# Designing an antibody Fv against a Deinococcus DUF2171 protein

The starting design is an antibody Fv whose heavy chain (HC) and light chain (LC) sit across strands and loops of a DUF2171 domain-containing protein from Deinococcus. All structures and binding effects here are computational predictions, not experimental measurements.

Target sequence: MTSPNTPNAGDPVPTDPRIQPGMAIICSDGTVYGLADGTEREYLRTAPTVDNRRHFIPLSEVARVEDAVYLRLDHRQLLEIL

Starting design: VH: QVQLTESGPGLVAPSQSLSITCTVSGFSLNIPLIHWVRQPPGKGLEWLVVIESSGRKYYNSALKSRLSISKDNSKSQVFLKMNSLQTDDTAMYYCARLLSMLYWGQGTTLTVSS VL: DIELTQSPATLSVTPGDSVSLSCRASQSISSLLHWYQQKSHESPRLLIKYANTLESGIPSRFSGSGSGTDFTLSINSVETEDFGMYFCQQVGKLRQTFGGGTKLEIK

The predicted pose of the binder on its target:
């Protein structure tokens, strides 16, 4: 969880095509964490724009995807799993 | 293509209530996050309120006691209400998308005057 | 609420000058800040999103930088159509705020 998976050669098809690059990632407390960059295996992949690092958030923590990616976690909880 | 269109009363007397509608077109499912922002003549932009798809709402804390927001997904409309209007509530009122994709309506003018 | 302080309030320049406009947040907002231009009698126009991403159709003389609490909008070689108001906006929370603005005017 703290060390995100490196994609295998021949990257797999995204597991949630509704998640598009540039979508905001919104925590359950209304904090905007950053931007999505897509999905990979069982993870939401973040853009490095916010902290110059790419992070991988388990898709099980995604509550819904609409015009943004909404997480089940609040900001504090999210930081604990990154 | 997504469009946001504001409609409102134009002119309202002091102490009355404002009701403005934002009609969202070009978006086929649940109404996206829609924010309300106002701008008094010759002044800066003031963020007012947003409603989430879940119905949760976030308000400008200075105006919270006078503001309400609601939506009707079946009509693709978001509604702003403001009570106890005074002349300094005179402004252009915008609905907008302000996060993932950014788009502003053209705005609707409210004048609060006797 | 997160406050945004823009400085200077007014900046008087000659076309061809290069300028920098400042926006300071009262707490860290990472890179979650937009910049807008607004000319008289017009709606705000998005210039820069997320601190440093130039919006499509905006001239490359505009650029943004910064993160955390200190943000800068730079205009390289100001053109006559650039005069007007400039606003920053924090988008680090759903409850958002705008800066008070910087007026860019002809000297």
């Amino acid at each position: 969880m703290t060390s995100p998976n490196t994609p295998n050669a021949g990257d797999p098809v995204p597991t949630d095509p509704r998640i598009q690059p540039g979508m905001a990632i919104i925590c359950s407390d209304g904090t905007v964490y950053g931007l999505a960059d897509g999905t990979e295996r069982e993870y939401l992949r973040t853009a490095p724009t916010v902290d110059n690092r790419r992070h991988f958030i388990p898709l099980s923590e995604v509550a819904r995807v609409e015009d943004a990616v909404y997480l089940r976690l609040d900001h504090r909880q999210l930081l604990e799993i990154l | 293509q997504v469009q946001l269109t504001e409609s409102g009363p134009g002119l309202v007397a002091p102490s009355q209530s404002l009701s403005i509608t934002c009609t969202v077109s070009g978006f086929s499912l649940n109404i996206p996050l829609i924010h309300w922002v106002r701008q008094p003549p010759g002044k800066g932009l003031e963020w007012l309120v947003v409603i989430e798809s879940s119905g949760r709402k976030y308000y400008n804390s200075a105006l919270k006691s006078r503001l309400s927001i609601s939506k009707d997904n079946s009509k693709s409309q978001v509604f702003l209400k403001m009570n106890s209007l005074q002349t300094d509530d005179t402004a252009m009122y915008y609905c907008a998308r302000l996060l993932s994709m950014l788009y502003w309506g053209q705005g609707t003018t409210l004048t609060v005057s006797s | 609420d997160i406050e945004l302080t823009q400085s200077p309030a007014t900046l008087s320049v000659t076309p061809g000058d290069s300028v920098s406009l400042s926006c300071r947040a009262s707490q860290s907002i990472s890179s979650l800040l937009h910049w807008y231009q607004q000319k008289s009698h017009e709606s705000p126009r998005l210039l820069i999103k997320y601190a440093n991403t130039l919006e499509s159709g905006i001239p490359s003389r505009f650029s943004g930088s910064g993160s955390g609490t200190d943000f800068t909008l730079s205009i390289n070689s100001v053109e006559t159509e650039d005069f007007g108001m400039y606003f920053c906006q924090q988008v680090g929370k759903l409850r958002q705020t705008f800066g008070g603005g910087t007026k860019l005017e002809i000297k």

Numbering is sequential along each chain and follows no antibody scheme. HC Pro32, Leu33 and Ser100 gather around target Asp67, while HC Glu52 and Ser53 face target Arg64, Glu66 and Tyr70. HC Arg56 and Tyr58 meet the target loop from Ser28 to Val32, where LC Gly92 and Leu94 make backbone hydrogen bonds. This design is the first current lead.

## Trial 1: HC Pro32Arg

HC Pro32, in CDR-H1, rests against target Asp67. Modeling suggests that replacing it with arginine greatly loosens binding. No reliable pose emerges; the long side chain may not fit where the compact ring sits.

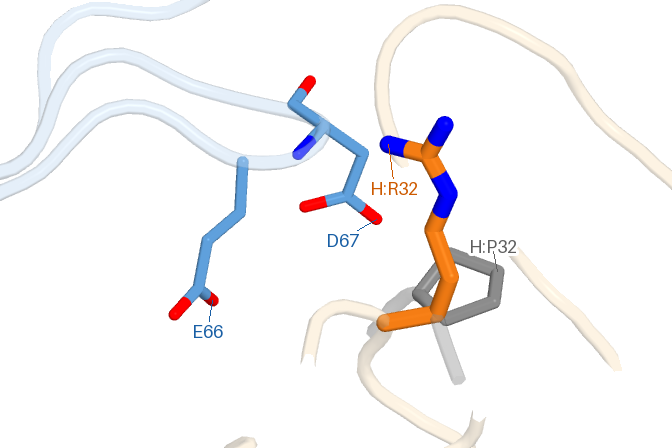
HC Pro32Arg, with the old side chain gray, the new one orange, and target Glu66 and Asp67 blue. In every panel, a dashed line is a polar contact in that particular model; some don't hold up in repeat predictions, and the text doesn't count them.

## Trial 2: HC Arg97Thr

HC Arg97, in CDR-H3, only grazes target Asp67. The replacement is predicted to help binding, and the variant becomes the current lead. Threonine makes no lasting target contact, so contacts do not explain the gain. A smaller residue may let the loop settle better.

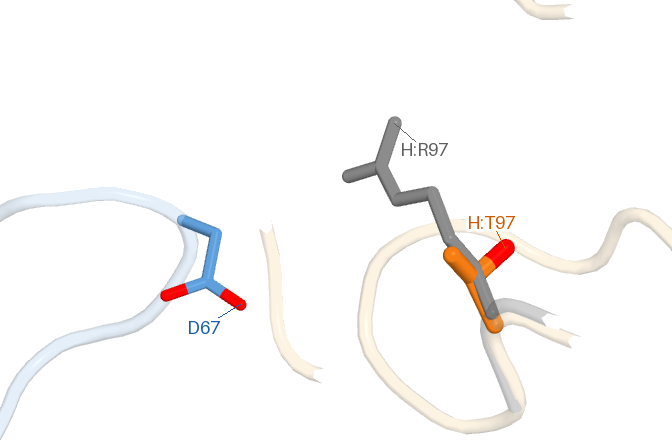
HC Arg97Thr with target Asp67.

## Trial 3: HC Tyr58Trp, HC Leu102Phe, LC Ser31Thr

HC Tyr58, in CDR-H2, lies against target Gly30, while the other two residues have no stable target partner. Against the current lead, predicted binding is about equivalent, and the replacements are not kept. The tryptophan also reaches target Asp29, the threonine brushes target Val50, and the phenylalanine stays unengaged. More contact need not mean a better design.

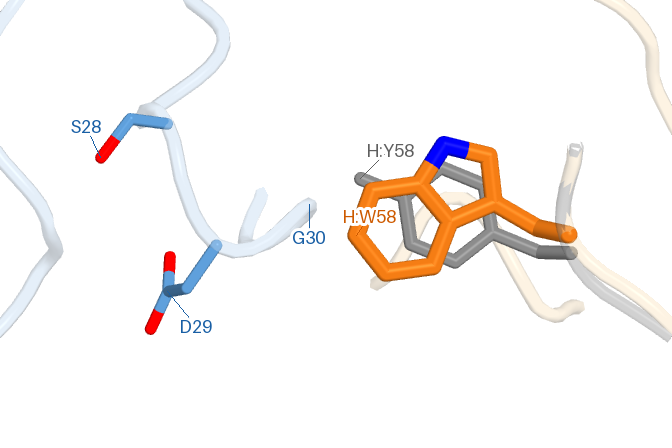
HC Tyr58Trp with target Ser28, Asp29 and Gly30.

## Trial 4: HC Leu33Phe, HC Ser53Glu, HC Leu99Tyr

The HC Leu33 backbone hydrogen-bonds to target Asp67, HC Ser53 bonds to target Glu66, and HC Leu99 touches target Val32. For this variant, predicted affinity declines sharply, and the pose is uncertain. Charge repulsion from target Glu66 or crowding by either ring could be responsible.

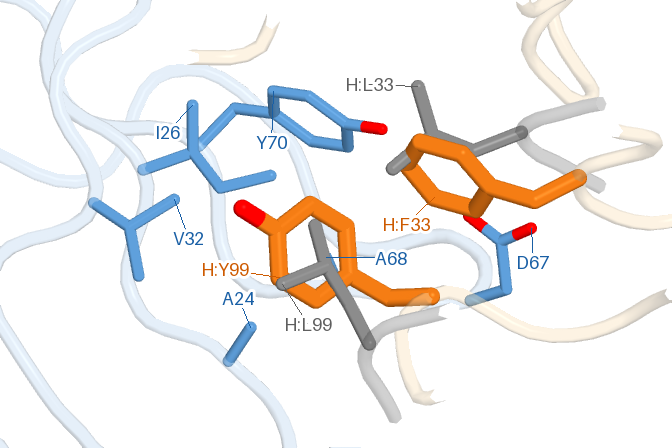
HC Leu99Tyr and Leu33Phe with target Ala24, Ile26, Val32, Asp67 and Tyr70.

## Trial 5: HC Pro32Leu, HC Arg56Val, LC Leu32Phe

HC Pro32 meets target Asp67, HC Arg56 hydrogen-bonds to the target Ser28 backbone, and LC Leu32 touches target Val32. The modeled complex suggests much looser binding than for the current lead.

The phenylalanine spreads over target Val32 to Leu35, but the leucine only skims Asp67 and the valine disengages. HC Ile31 gains contacts, while HC Glu52 leaves target Tyr70 and HC Leu99 leaves target Val32. The heavy chain appears to shift, probably costing more than the ring adds.

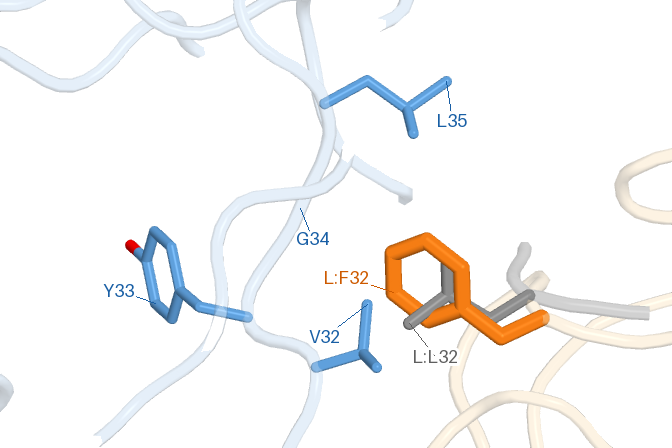
LC Leu32Phe with target Val32, Tyr33, Gly34 and Leu35.

## Trial 6: HC Glu52Ser, HC Ser100Thr, LC Tyr50Asp

HC Glu52 forms a salt bridge with target Arg64 and touches Tyr70. HC Ser100 hydrogen-bonds to the target backbone at Ala24 and Asp67, and LC Tyr50 covers target Leu35. In the prediction, these replacements seem to hurt binding badly, leaving no dependable pose. Losing the charge pair and putting an acid beside a leucine are both plausible costs.

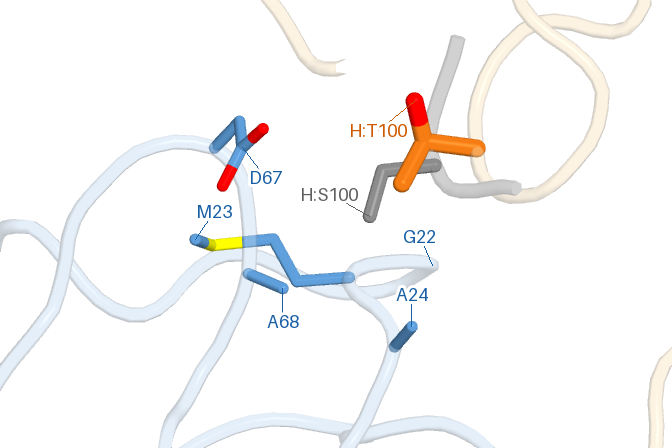
HC Ser100Thr with target Gly22, Met23, Ala24, Asp67 and Ala68.

## Trial 7: HC Ser53Gly

HC Ser53, in CDR-H2, hydrogen-bonds to target Glu66. Compared with the current lead, the variant is predicted to bind more weakly. Glycine hardly reaches Glu66, so the missing hydroxyl is the likely cause, perhaps along with a floppier loop.

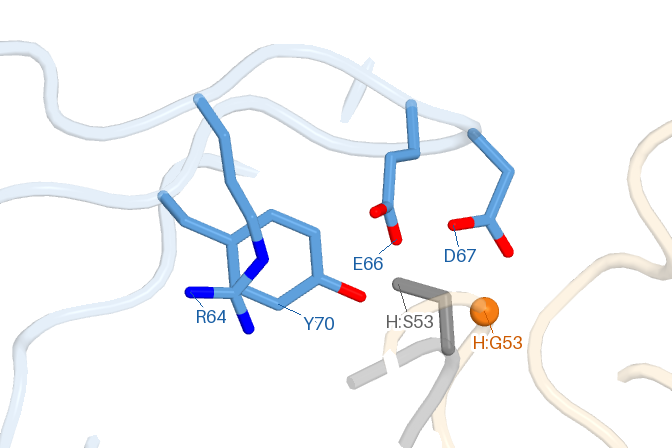
HC Ser53Gly with target Arg64, Glu66, Asp67 and Tyr70.

## Trial 8: HC Glu52Tyr, HC Ser53His, HC Ser100Ile

The original residues supply the salt bridge to target Arg64 and hydrogen bonds to target Glu66, Ala24 and Asp67. Computed affinity falls steeply, and the variant cannot be placed with confidence. Larger side chains probably disrupt these closely fitted polar contacts, though their separate effects are unknown.

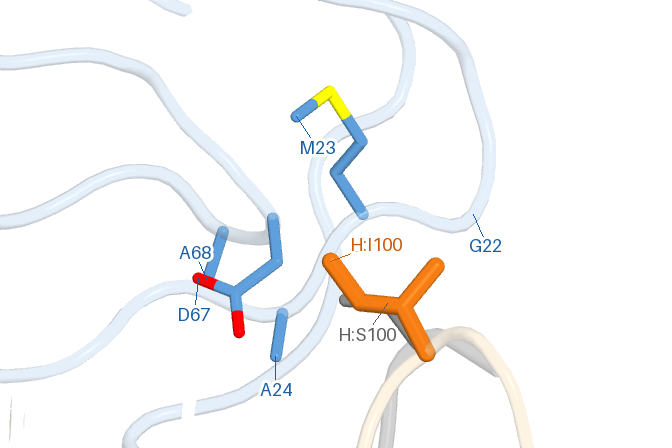
HC Ser100Ile with target Gly22 to Ala24, Asp67 and Ala68.

## Trial 9: HC Leu33Tyr

HC Leu33 holds target Asp67 through its backbone. Modeling suggests that tyrosine loosens binding severely, and no clear pose results. Tyrosine has the same backbone groups, so the likely problem is a ring too large to leave them in position.

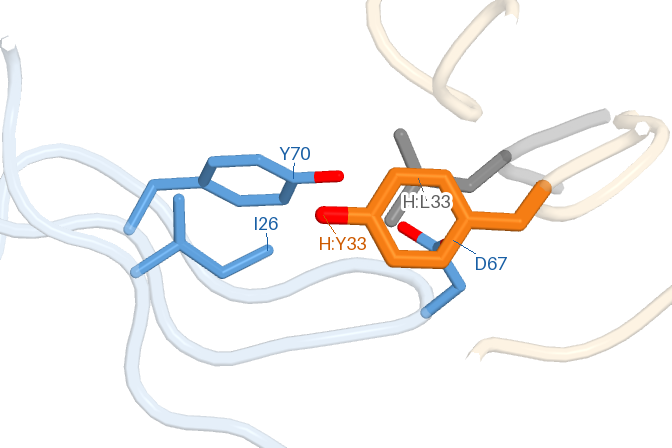
HC Leu33Tyr laid onto the earlier design's pose, with target Ile26, Asp67 and Tyr70.

## Trial 10: HC Pro32Ala

This replacement removes the ring that lies against target Asp67. It is predicted to hurt binding greatly. Alanine still touches Asp67, yet the rearrangement of trial 5 recurs, and HC Ser54 loses the hydrogen bond it makes to target Arg64 in the current lead. Since small and large replacements both fare poorly, proline's contribution is probably its hold on loop shape.

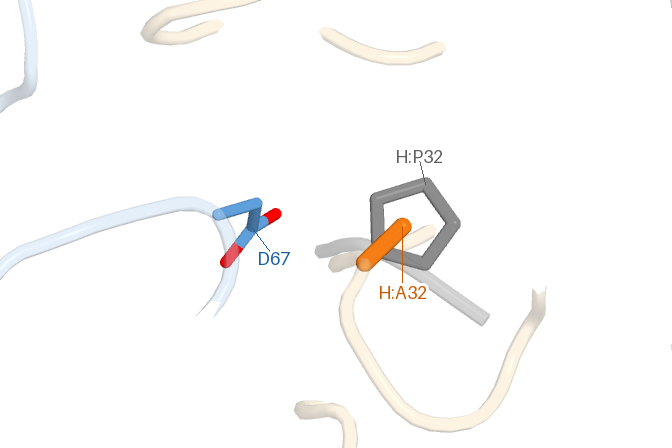
HC Pro32Ala with target Asp67.

## Trial 11: HC Phe27His, HC Ser54Ile, HC Ser100Tyr

HC Phe27 grazes target Asp67, HC Ser54 bonds to target Arg64, and HC Ser100 bonds to the target backbone. Against the current lead, predicted binding is weaker.

The isoleucine leans on Arg64 without a hydrogen bond, and neither new ring engages steadily. HC Pro32 and Leu33 release target Asp67, which HC Leu98 now touches, and HC Arg56 nears the like-charged target Arg64. New packing apparently fails to repay the lost polar bonds.

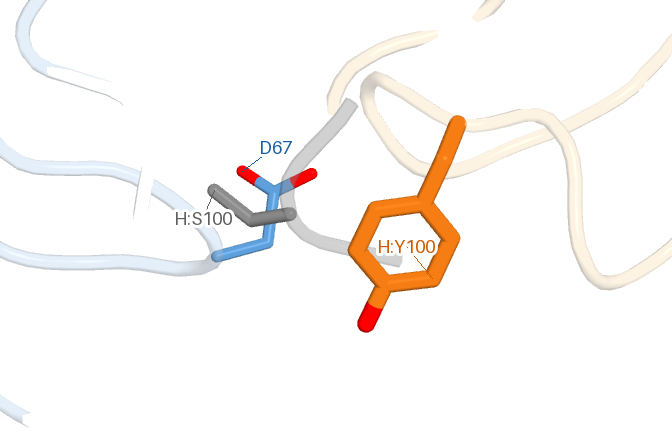
HC Ser100Tyr with target Asp67, the old binder laid onto the new pose.

## Trial 12: HC Ser53Phe, HC Ser100Thr, LC Leu94Phe

The serines hydrogen-bond around target Glu66 and Asp67, while LC Leu94, in CDR-L3, sits on target Ile26 and Gly30 and pairs with the Gly30 backbone. Predicted affinity drops sharply, with no trustworthy pose. A lost hydroxyl or added bulk may be responsible, but no replacement can be singled out.

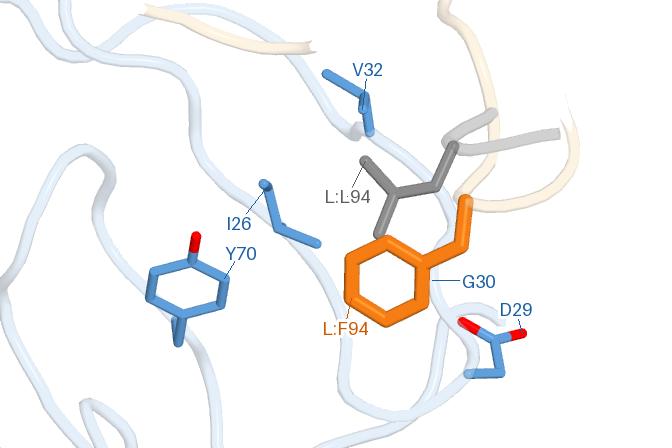
LC Leu94Phe with target Ile26, Asp29, Gly30, Val32 and Tyr70.

## Trial 13: HC Pro32His, HC Ser100Trp, LC Leu32Ile

HC Pro32 and Ser100 both engage target Asp67, and LC Leu32 meets target Val32. Modeling suggests far looser binding and gives no settled pose. Losing the proline may be enough, and tryptophan probably also overfills the serine's space.

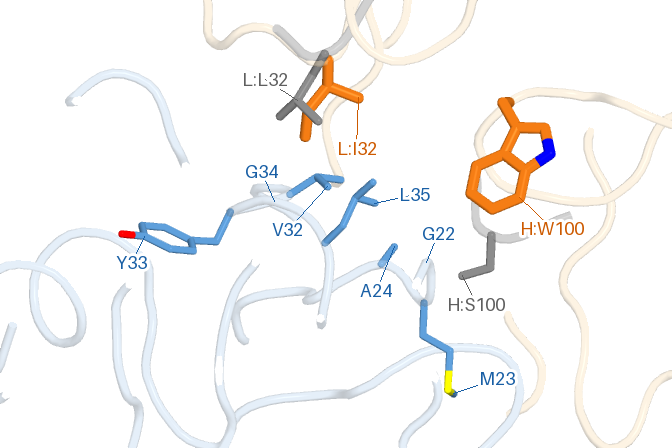
HC Ser100Trp and LC Leu32Ile laid onto the earlier design's pose, with target Gly22 to Ala24 and Val32 to Leu35.

## Trial 14: LC Gly92Tyr

LC Gly92, in CDR-L3, pairs backbone to backbone with target Val32. The replacement seems to matter little for predicted binding and is not kept. That hydrogen bond survives, the ring rests on target Thr31, and LC Lys93 also touches and bonds to Thr31. There appears to be room for a ring, though these contacts bring no clear gain.

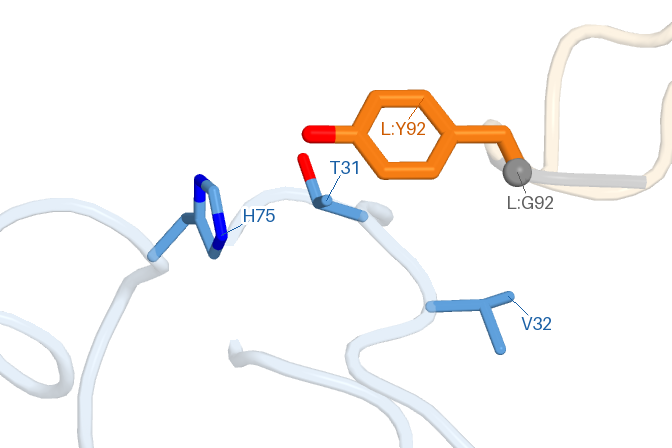
LC Gly92Tyr with target Thr31, Val32 and His75.

## Trial 15: HC Ser54Trp

HC Ser54 hydrogen-bonds to target Arg64. Relative to the current lead, computed binding is much weaker. Tryptophan lies on target Arg64 and Tyr70, but the HC Glu52 salt bridge breaks and HC Pro32 and Leu33 lose target Asp67. The ring probably pries its neighbors away from their partners.

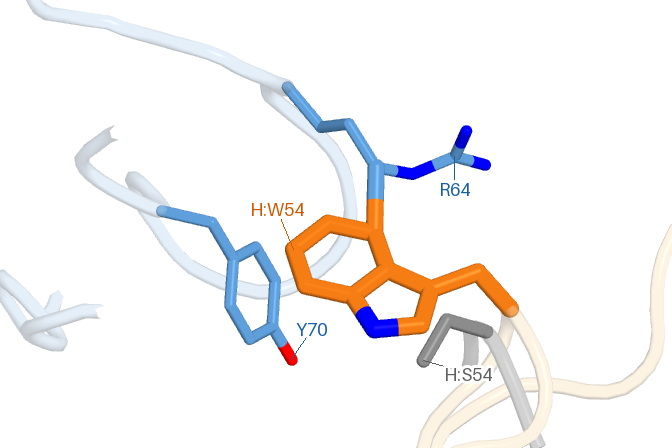
HC Ser54Trp with target Arg64 and Tyr70.

## Trial 16: HC Ser100Asn

HC Ser100, in CDR-H3, bridges the backbones of target Ala24 and Asp67. For this variant, predicted affinity declines. Asparagine keeps neither bond, although HC Tyr58 gains contacts with target Asp29 and Gly30. Polarity alone seems insufficient, and the site probably requires serine's short reach.

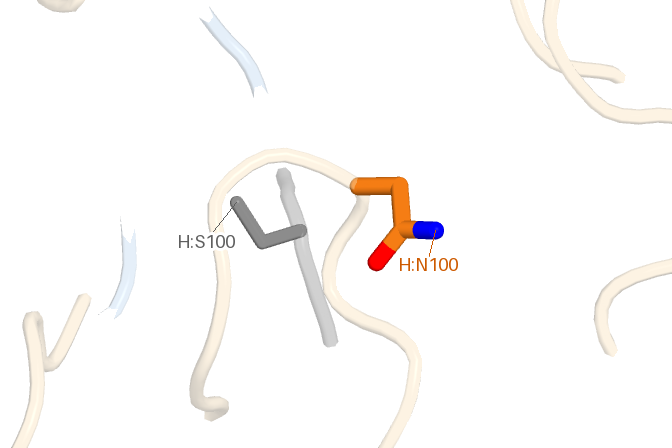
HC Ser100Asn, the old binder laid onto the new pose, with no target residue close enough to draw.

## Trial 17: LC Val91Ile

LC Val91 lightly touches target Val32. The modeled complex suggests that isoleucine loosens binding. Its own contact stays marginal, but HC Leu99 loses target Val32 and HC Ser100 loses its bond to target Asp67. The extra carbon may nudge CDR-H3 out of place.

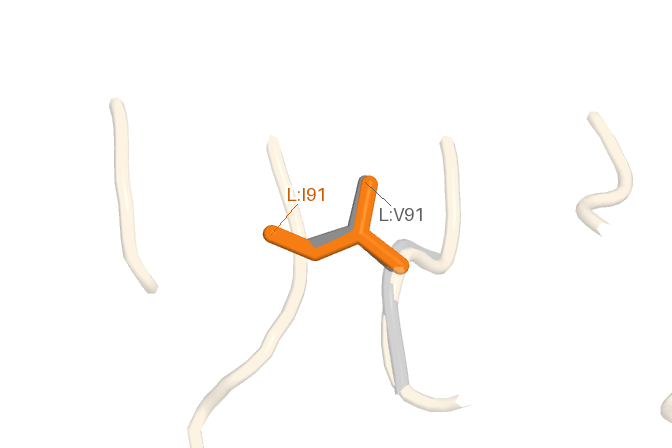
LC Val91Ile, with no target residue near enough to show.

## Trial 18: HC Tyr58Trp, HC Met101Lys, LC Gly92Tyr

HC Tyr58 rests on target Gly30, HC Met101 brushes target Asp67, and LC Gly92 pairs with target Val32. Together the replacements are predicted to help binding, and all are kept.

The tryptophan spans target Asp29 and Gly30, LC Tyr92 and Lys93 engage target Thr31, and HC Lys101 has no persistent target contact. The aromatic replacements appear in the roughly neutral trials 3 and 14, so they may work jointly, or the new lysine may suit this acidic surface from a distance. No variant separates these explanations.

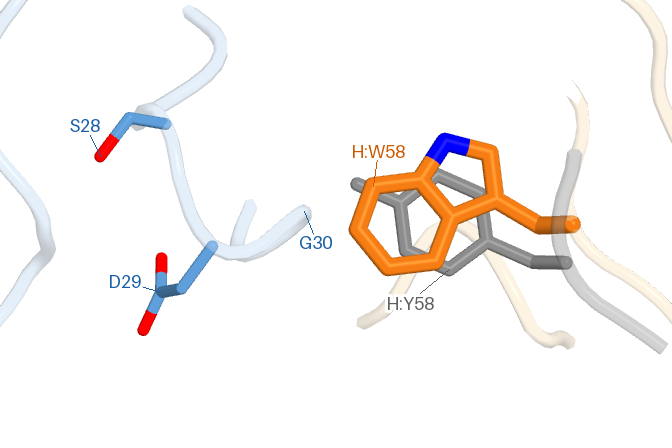
HC Tyr58Trp with target Ser28, Asp29 and Gly30.

## The final design

The best design carries HC Tyr58Trp, Arg97Thr and Met101Lys with LC Gly92Tyr. It is predicted to bind far better than the start, and its interface is modeled with confidence.

Final design: VH: QVQLTESGPGLVAPSQSLSITCTVSGFSLNIPLIHWVRQPPGKGLEWLVVIESSGRKWYNSALKSRLSISKDNSKSQVFLKMNSLQTDDTAMYYCATLLSKLYWGQGTTLTVSS VL: DIELTQSPATLSVTPGDSVSLSCRASQSISSLLHWYQQKSHESPRLLIKYANTLESGIPSRFSGSGSGTDFTLSINSVETEDFGMYFCQQVYKLRQTFGGGTKLEIK

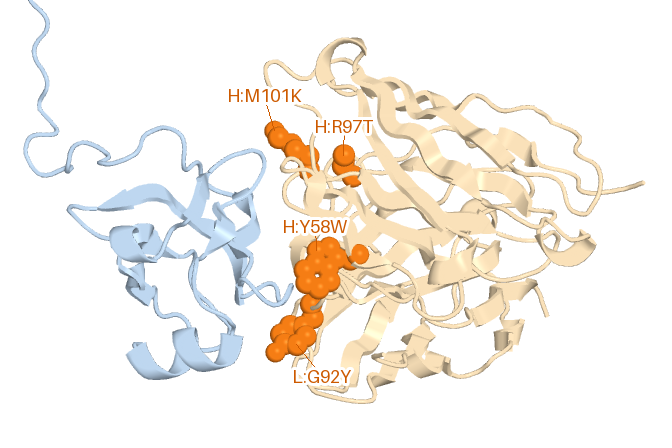
The final complex, with the target pale blue, the binder pale orange and side chains that differ from the start as orange spheres.

## What this target wants

The predictions favor a tight fit around target Arg64 to Asp67: rigid HC Pro32, leucine over an aromatic at HC 33, and small hydrogen-bonding serines at HC 53, 54 and 100. They also favor keeping acidic HC Glu52 opposite target Arg64, and the packing of HC Leu99 and LC Leu32, Tyr50 and Leu94, although these are changed only in combinations.

Threonine is preferred to arginine at HC 97. Large aromatics fit at HC 58 and LC 92, along target Asp29 to Thr31, with a predicted gain seen only when both accompany HC Lys101. The predictions argue against replacing HC Pro32, removing the HC Ser53 hydroxyl, or adding bulk at HC 33, 54 or 100 or LC 91.